A tyrosine on a helix, set among leucines and an isoleucine, marks this binding site on the DUF1642 domain-containing protein of Weissella viridescens. Variants of a 65-residue minibinder were compared against this target. All structures and changes in binding were computed, and none was measured at the bench.

Target sequence: MEQVSKRMMEELKNAHSLNEILDSMYDDKKCKCIDFDYWYLKSYLKYNDFSDETYLKIIKHINGEPHFEAEKTKKYVVRSKEADTGGDFRYLIFQEAYGVTYTVNEYVDNFYKAEKFDTREEAEKWTNPLMEVVEVEE

Starting binder: PPPDTPELRRVPDEIYRRQESGAFAGKKWSEEEIRRFFAHARTAAARFGMGATELLVYLLRLARQ

Modelled complex:
């Protein structure tokens, strides 16, 4: 399957027909009331020179034959090297209190609260002998 | 805009209409049917110096007006 942006995947999920995408391409200067814009799908078509194969792939996907998948966004977290006795890992979090953002070297078993770093190098700054950087997908 | 001519009307009108209301309105077109549709559109568009996408957008708008 071809990987595409999450925004293009949302457009693919919202598209009920090829005609909706084509209709969004027509620029009627007298009417600017079009509520939905298939910008990523239109850009994808343009990038592929509006080839028959590109149209076919989009039509098949909309019809329920999967041809696209969302790109996986790679992030990094600082996690304990070992799980506790309950099988839970602990994660580095940052907290904000009283309108001031500050770093808290607090480790919690809640992945949703874990600080997500864009690069391994940034996450590595927060490791210690008991904590490691782990790559995660969002 | 391209003219509404007999040459344009030879493009299978039923195929265009099947695309208007949904992703083939609950019917699944075979790959061969889809390829034939775009081949016809491309051939027709070439006679008017257009790309297939330009023609399809124009025909869709004409059918709605």
């Amino acid at each position: 399957m071809e990987q595409v942006s999450k925004r293009m995947m949302e457009e693919l999920k919202n598209a009920h027909s090829l005609n909706e995408i084509l209709d969004s391409m027509y620029d009627d200067k007298k009417c600017k009331c079009i509520d939905f814009d298939y910008w990523y799908l239109k850009s994808y078509l343009k990038y592929n020179d509006f080839s028959d194969e590109t149209y076919l792939k989009i039509i098949k996907h909309i019809n329920g034959e999967p041809h696209f998948e969302a790109e996986k966004t790679k992030k990094y977290v600082v996690r304990s090297k070992e799980a506790d006795t309950g099988g839970d890992f602990r994660y580095l979090i940052f907290q904000e209190a009283y309108g001031v953002t500050y770093t808290v070297n607090e480790y919690v078993d809640n992945f949703y609260k874990a600080e997500k770093f864009d690069t391994r190098e940034e996450a590595e700054k927060w490791t210690n002998p008991l904590m490691e950087v782990v790559e995660v997908e969002e | 805009p391209p003219p509404d001519t007999p040459e344009l009307r030879r493009v299978p009108d039923e195929i265009y209409r099947r695309q208007e209301s949904g992703a083939f309105a609950g019917k699944k077109w075979s790959e061969e049917e889809i390829r034939r549709f775009f081949a016809h559109a491309r051939t027709a568009a070439a006679r008017f110096g257009m790309g297939a996408t330009e023609l399809l957008v124009y025909l869709l708008r004409l059918a709605r007006q």

Each round applied one or two swaps to the best binder so far, called the reference, and was judged against it. The first reference was the starting binder, which could not be placed reliably on the target.

## Round 1: F24M

F24M, in a binder loop, ranked worse than the reference. A flexible thioether replaced an aromatic ring, but neither version had a dependable placement, so no contact could account for the drop.

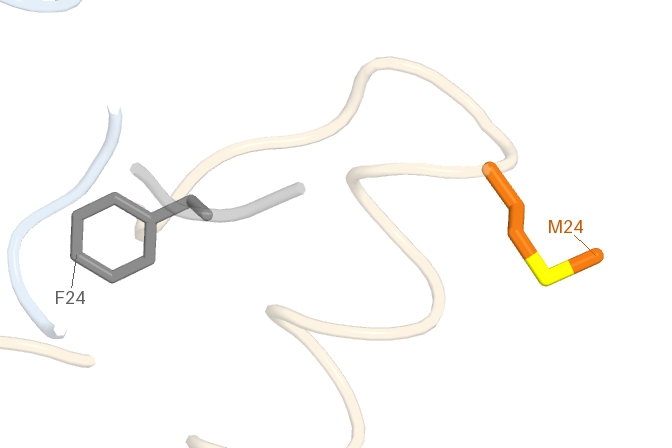
F24M, with the old binder laid onto the new pose and no target residue near enough to draw; close-ups show old side chains in gray, new ones in orange and target residues in blue. Throughout, dashed lines are the polar contacts of just the one model drawn; the discussion ignores those that don't recur across predictions.

## Round 2: R42K+L60Y

R42K+L60Y gave a poorer predicted binder and was dropped. It kept a positive charge in binder helix 2 and added a phenol ring to helix 3. The complex remained uncertain, and the two effects could not be separated.

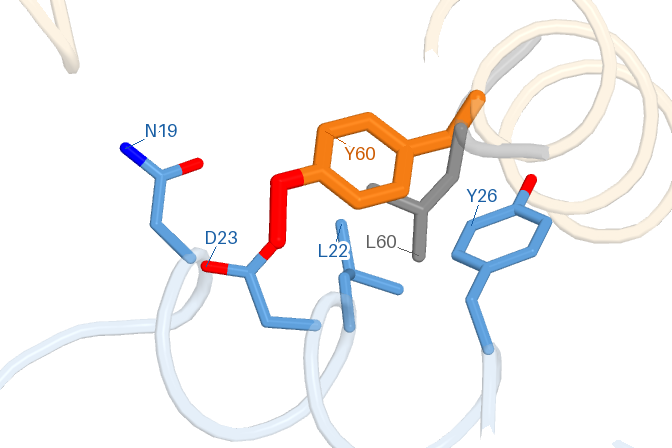
L60Y beside target Asn19, Leu22, Asp23 and Tyr26, with the old binder laid onto the new pose.

## Round 3: R61L

With R61L, the design was predicted to bind more weakly. Binder helix 3 lost a positive charge and gained a hydrophobic side chain, but there were no trustworthy contacts to interpret. Arg61 stayed.

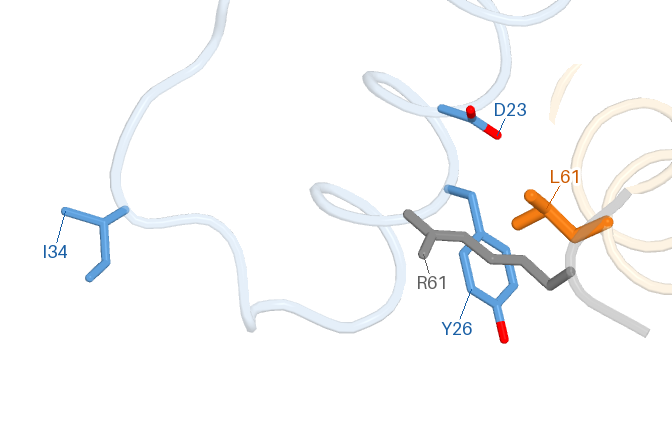
R61L with target Asp23, Tyr26 and Ile34.

## Round 4: L56H+V57M

The neighbouring swaps L56H+V57M ranked worse and were set aside. They put a polar imidazole and a longer hydrophobic chain into binder helix 3. The binding mode was still unresolved, leaving the cause open.

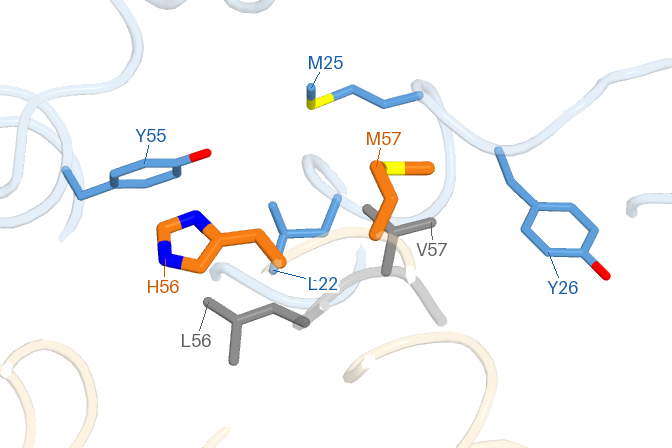
L56H+V57M near target Leu22, Met25, Tyr26 and Tyr55.

## Round 5: F24L+L60K

F24L+L60K ranked about level with the reference, which was retained. An aliphatic residue in the binder loop, combined with a positive charge on helix 3, still gave no well-defined complex.

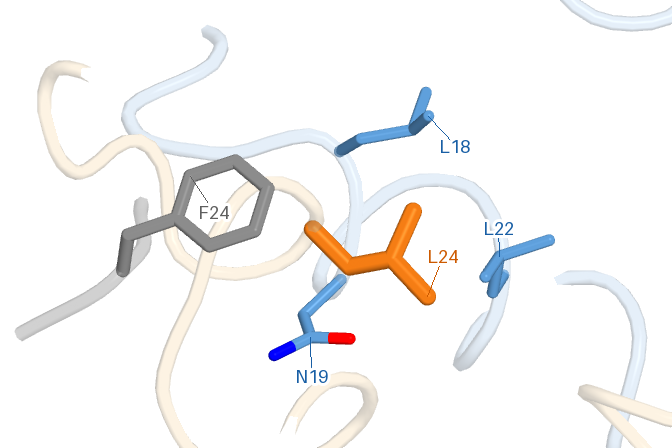
F24L near target Leu18, Asn19 and Leu22, with the old binder laid onto the new pose.

## Round 6: E31D+I34L

E31D+I34L made a poorer predicted binder, so the starting design remained the reference. Both swaps in binder helix 2 were conservative, shortening an acid and moving a hydrophobic branch. The placement was too uncertain to show why they fared as they did.

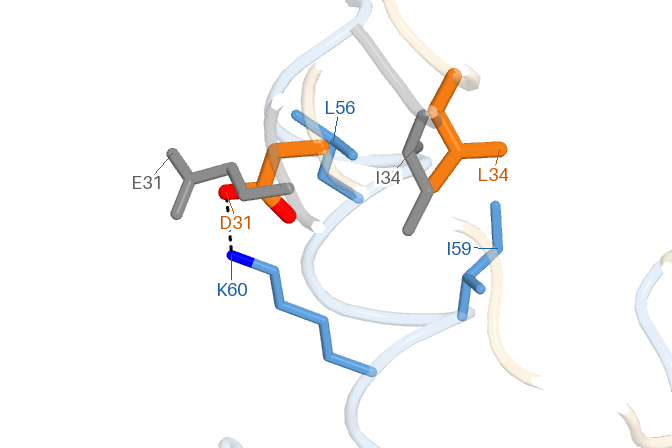
E31D+I34L with target Leu56, Ile59 and Lys60.

## Round 7: L60R

L60R was predicted to bind far more tightly and became the reference. Where the leucine version had no reliable placement, Arg60 on binder helix 3 lay against target Asn19 and Leu22 and formed a salt bridge with target Asp23.

Arginine offers a hydrocarbon stem for packing and a charged tip for pairing with an acid. That combination probably suited a patch where a leucine sits next to an aspartate. Tyrosine and lysine had brought no such gain here, although each came with a second swap.

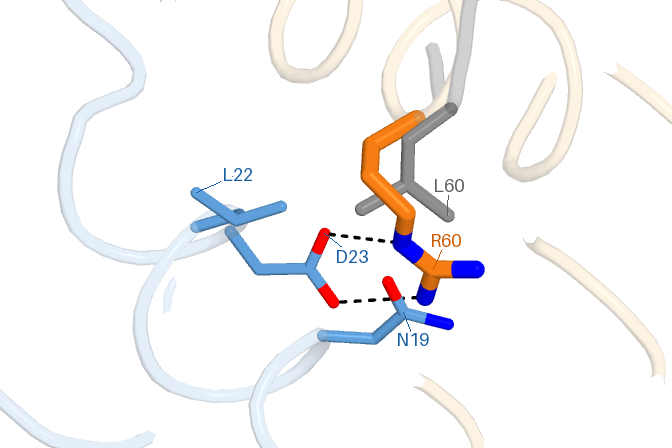
L60R with target Asn19, Leu22 and Asp23.

## Round 8: R42N+R60K

R42N+R60K ranked far worse, and both arginines were kept. In the reference, binder Arg42 paired with target Asp52, and binder Arg60 with target Asp23. The variant could no longer be positioned with confidence. Asparagine removed one charge, while lysine kept the other but lacked arginine's broad hydrogen-bonding head. Either change, or both, could have been responsible.

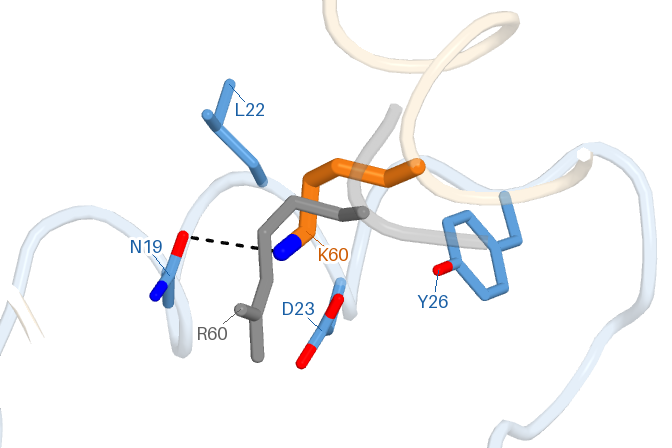
R60K with target Asn19, Leu22, Asp23 and Tyr26.

## Round 9: E31D

On its own, E31D gave a better predicted binder and was carried forward. Like the glutamate before it, binder Asp31 touched target Leu56 and formed a salt bridge with target Lys60.

The differences lay elsewhere. The backbones of binder Phe24 and Trp29 gained hydrogen bonds to target Asn63 and Lys60 respectively, and binder Arg35 met target Leu56. Binder Gln19 lost its hydrogen bond to target Asn19, and binder Lys28 its contact with target Asn63. The shorter acid may have let helix 2 and the preceding loop settle more favorably. Round 6 had included I34L and lacked Arg60, so it was a different test.

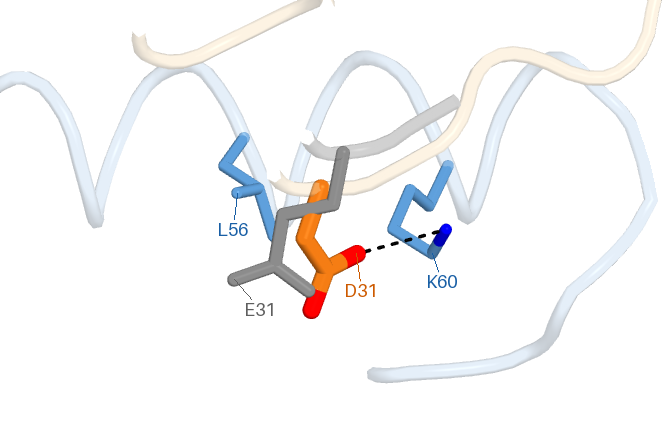
E31D with target Leu56 and Lys60.

## Round 10: A23P+F38L

A23P+F38L left the ranking essentially unchanged and was not adopted. In the binder loop, Ala23 had touched target Leu18, whereas proline touched target Ile59. On helix 2, Leu38 kept the phenylalanine's contacts with target Asp52 and Tyr55 but did not reach Ile59.

Binder Phe24 gained backbone-to-backbone hydrogen bonds with target Leu18 and Asn19, and binder Gln19 bonded to Asn19 again. The two backbone bonds gained in round 9 disappeared, as did contact between binder Leu56 and target Leu22. Gains and losses may have roughly cancelled.

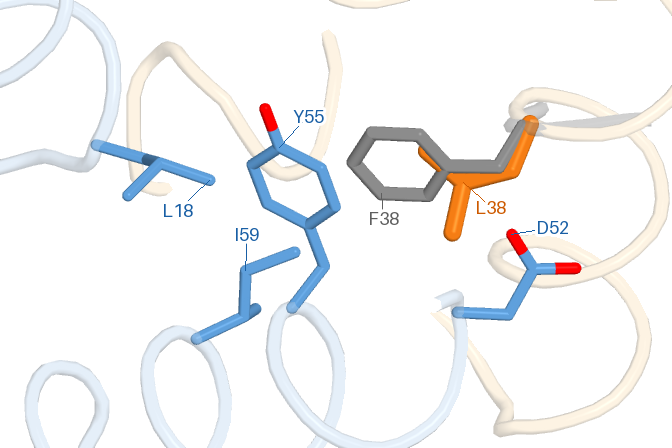
F38L with target Leu18, Asp52, Tyr55 and Ile59.

## Round 11: F38H+R64L

The F38H+R64L variant was predicted to bind far more weakly and was discarded. Binder Phe38 had rested against target Asp52, Tyr55 and Ile59, and Arg64 on binder helix 3 had formed a salt bridge with target Asp23. No dependable complex remained. A polar ring in a largely hydrophobic spot and the loss of a charge pair were both plausible causes.

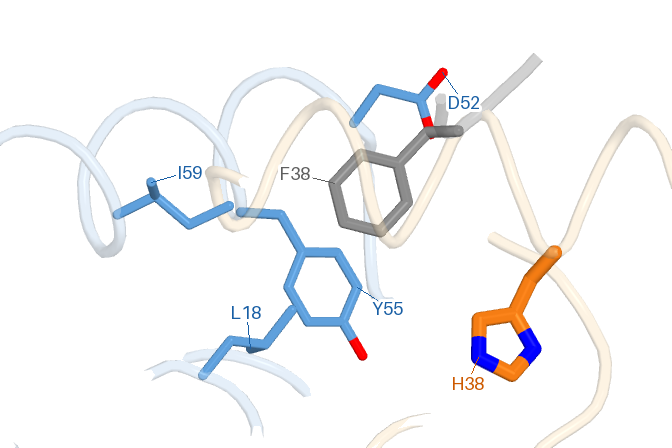
F38H near target Leu18, Asp52, Tyr55 and Ile59, with the variant laid onto the earlier design's pose.

## Round 12: R60M

R60M ranked far worse, so Arg60 stayed. Methionine still touched target Asn19 but lost the contact with target Leu22 and the salt bridge to Asp23. Elsewhere, binder Gln19 gained a hydrogen bond to target Asn19, and the binder Trp29 backbone lost its bond to target Lys60. This single swap suggested that a long side chain was not enough at position 60 without arginine's charged head.

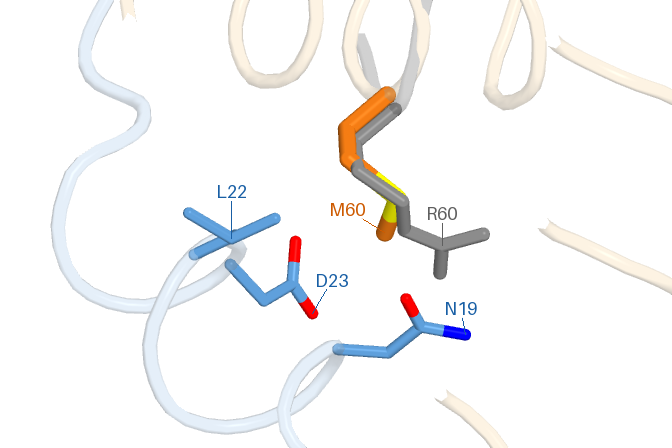
R60M with target Asn19, Leu22 and Asp23.

## Round 13: R42T+T53Q

R42T+T53Q produced a far poorer predicted binder and was dropped. Binder Arg42 had paired with target Asp52 and hydrogen-bonded to the backbone of target Phe50. Thr53, on binder helix 3, had touched Phe50 and hydrogen-bonded to target Tyr55. The variant's placement was uncertain. Threonine at 42 could not supply a salt bridge, and glutamine at 53 may have been too long, but neither was tested alone.

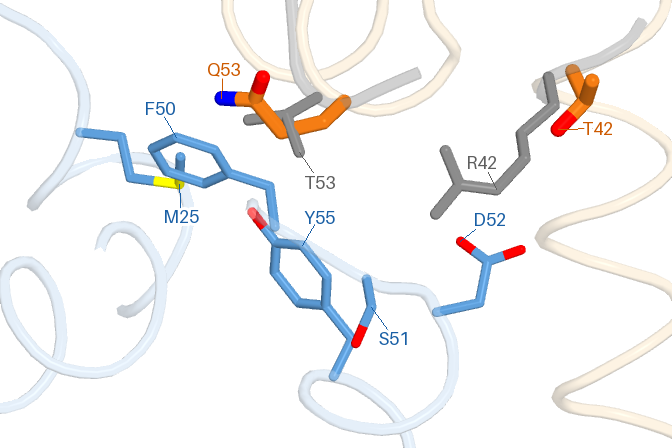
R42T+T53Q with target Met25, Phe50, Ser51, Asp52 and Tyr55.

## Round 14: F38L+R64K

F38L+R64K was predicted to bind more tightly and became the reference. Binder Leu38 again sat against target Asp52 and Tyr55 while giving up Ile59. Binder Lys64 preserved both the packing and the salt bridge that arginine had made with target Asp23.

Hydrogen bonds appeared from binder Gln19 to target Asn19, and from the binder Ala23 and Phe24 backbones to target Asn63 and Ser17 respectively. The backbone bonds from round 9 were lost, along with the contact between binder Leu56 and target Leu22. A better-seated loop may explain the gain. Since F38L had a different partner in round 10, neither swap could take sole credit.

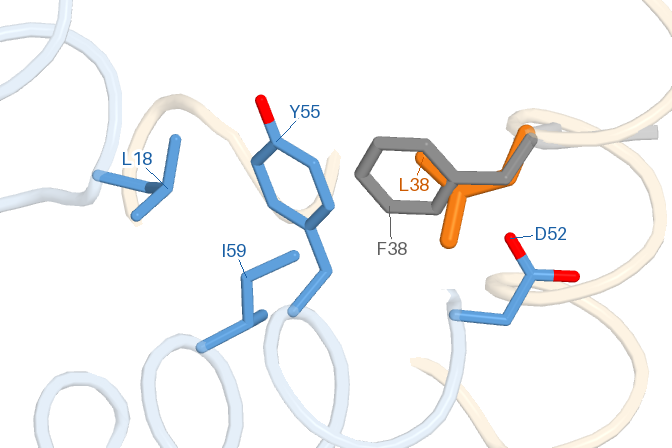
F38L beside target Leu18, Asp52, Tyr55 and Ile59.

## Round 15: G26L

G26L ranked far worse and was not kept. Gly26, in the binder loop, had only grazed target His16, Ser17 and Asn63. Leucine reached target Leu18 and Ile59, and its backbone hydrogen-bonded to Asn63, but the binder shifted on the target.

Binder Leu56 regained contact with target Leu22, while binder Gln19 lost its hydrogen bonds to target Asn19 and binder Ala23 its backbone bond to Asn63. The added bulk, or the loss of glycine's backbone freedom, probably cost more than the new packing returned.

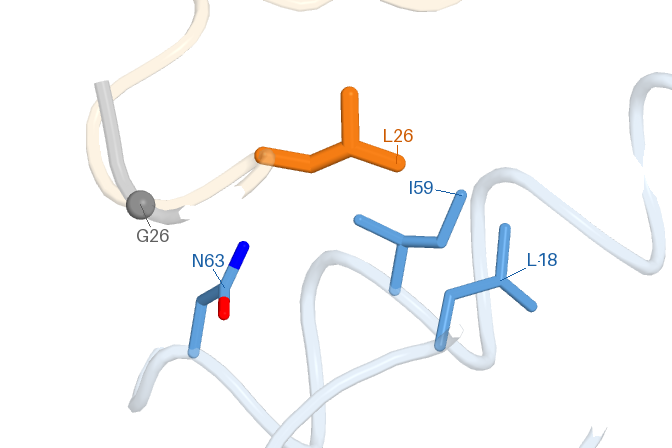
G26L near target Leu18, Ile59 and Asn63, with the old binder laid onto the new pose.

## Round 16: G26T+R60L

With G26T+R60L, the design was predicted to bind far more weakly, and the reference stood. A branched residue replaced the binder's lightly contacting loop glycine, and leucine replaced the arginine that had engaged target Asn19, Leu22 and Asp23. As with earlier Leu60 designs, no reliable placement emerged. Losing Arg60 may have been enough, so the threonine's share was unknown.

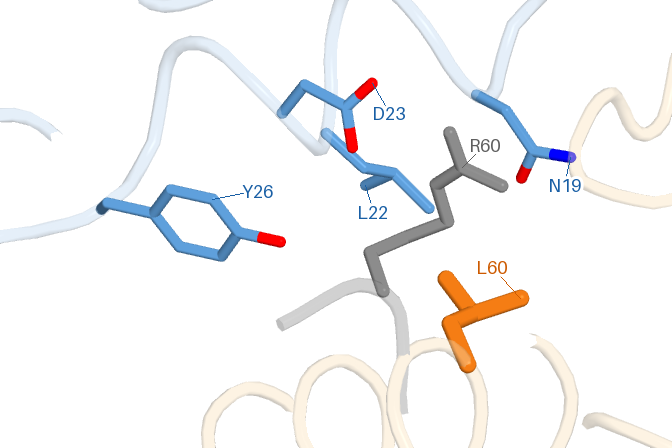
R60L near target Asn19, Leu22, Asp23 and Tyr26, with the variant laid onto the earlier design's pose.

## The final design and what the predictions favor

The best design overall was that of round 14. It carried E31D+F38L+L60R+R64K and ranked far better than the start, with a confidently modelled interface.

Final binder: PPPDTPELRRVPDEIYRRQESGAFAGKKWSDEEIRRFLAHARTAAARFGMGATELLVYLRRLAKQ

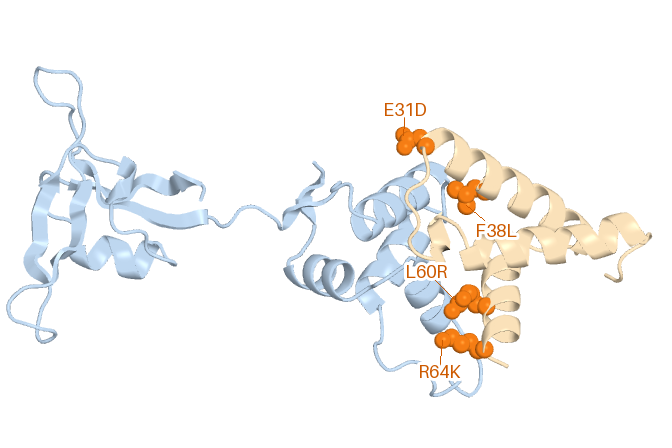
The whole final complex, with the target in pale blue, the binder in pale orange and side chains that differ from the start as orange spheres.

The predictions favored a binder that covered the target's hydrophobic residues and paired with the charges around them. The clearest preference was arginine at binder position 60, facing target Asp23, with lysine or arginine at 64 meeting the same acid. On binder helix 2, Arg42 paired with target Asp52 and Arg35 with target Glu53, while aspartate was preferred to glutamate at 31, opposite target Lys60.

Hydrophobic cover came from binder Phe24 against target Leu18, Leu22, Tyr55 and Ile59, binder Ile34 against target Leu56 and Ile59, and binder Val57 against target Leu22, Met25 and Tyr26. Binder position 38 accepted leucine or phenylalanine. Binder Thr53 offered a small hydrogen-bonding partner to target Tyr55, and binder Arg61 lay against target Tyr26. Binder Gln19 and the loop backbone added hydrogen bonds, with glycine favored at 26.

Single swaps argued against leucine or methionine at binder position 60 and a bulky leucine at 26, and, in the uncertain starting complex, against methionine at 24 and leucine at 61. Paired swaps argued more tentatively against removing the positive charge at 42 or 64, or placing histidine at 38, glutamine at 53 or lysine at 60.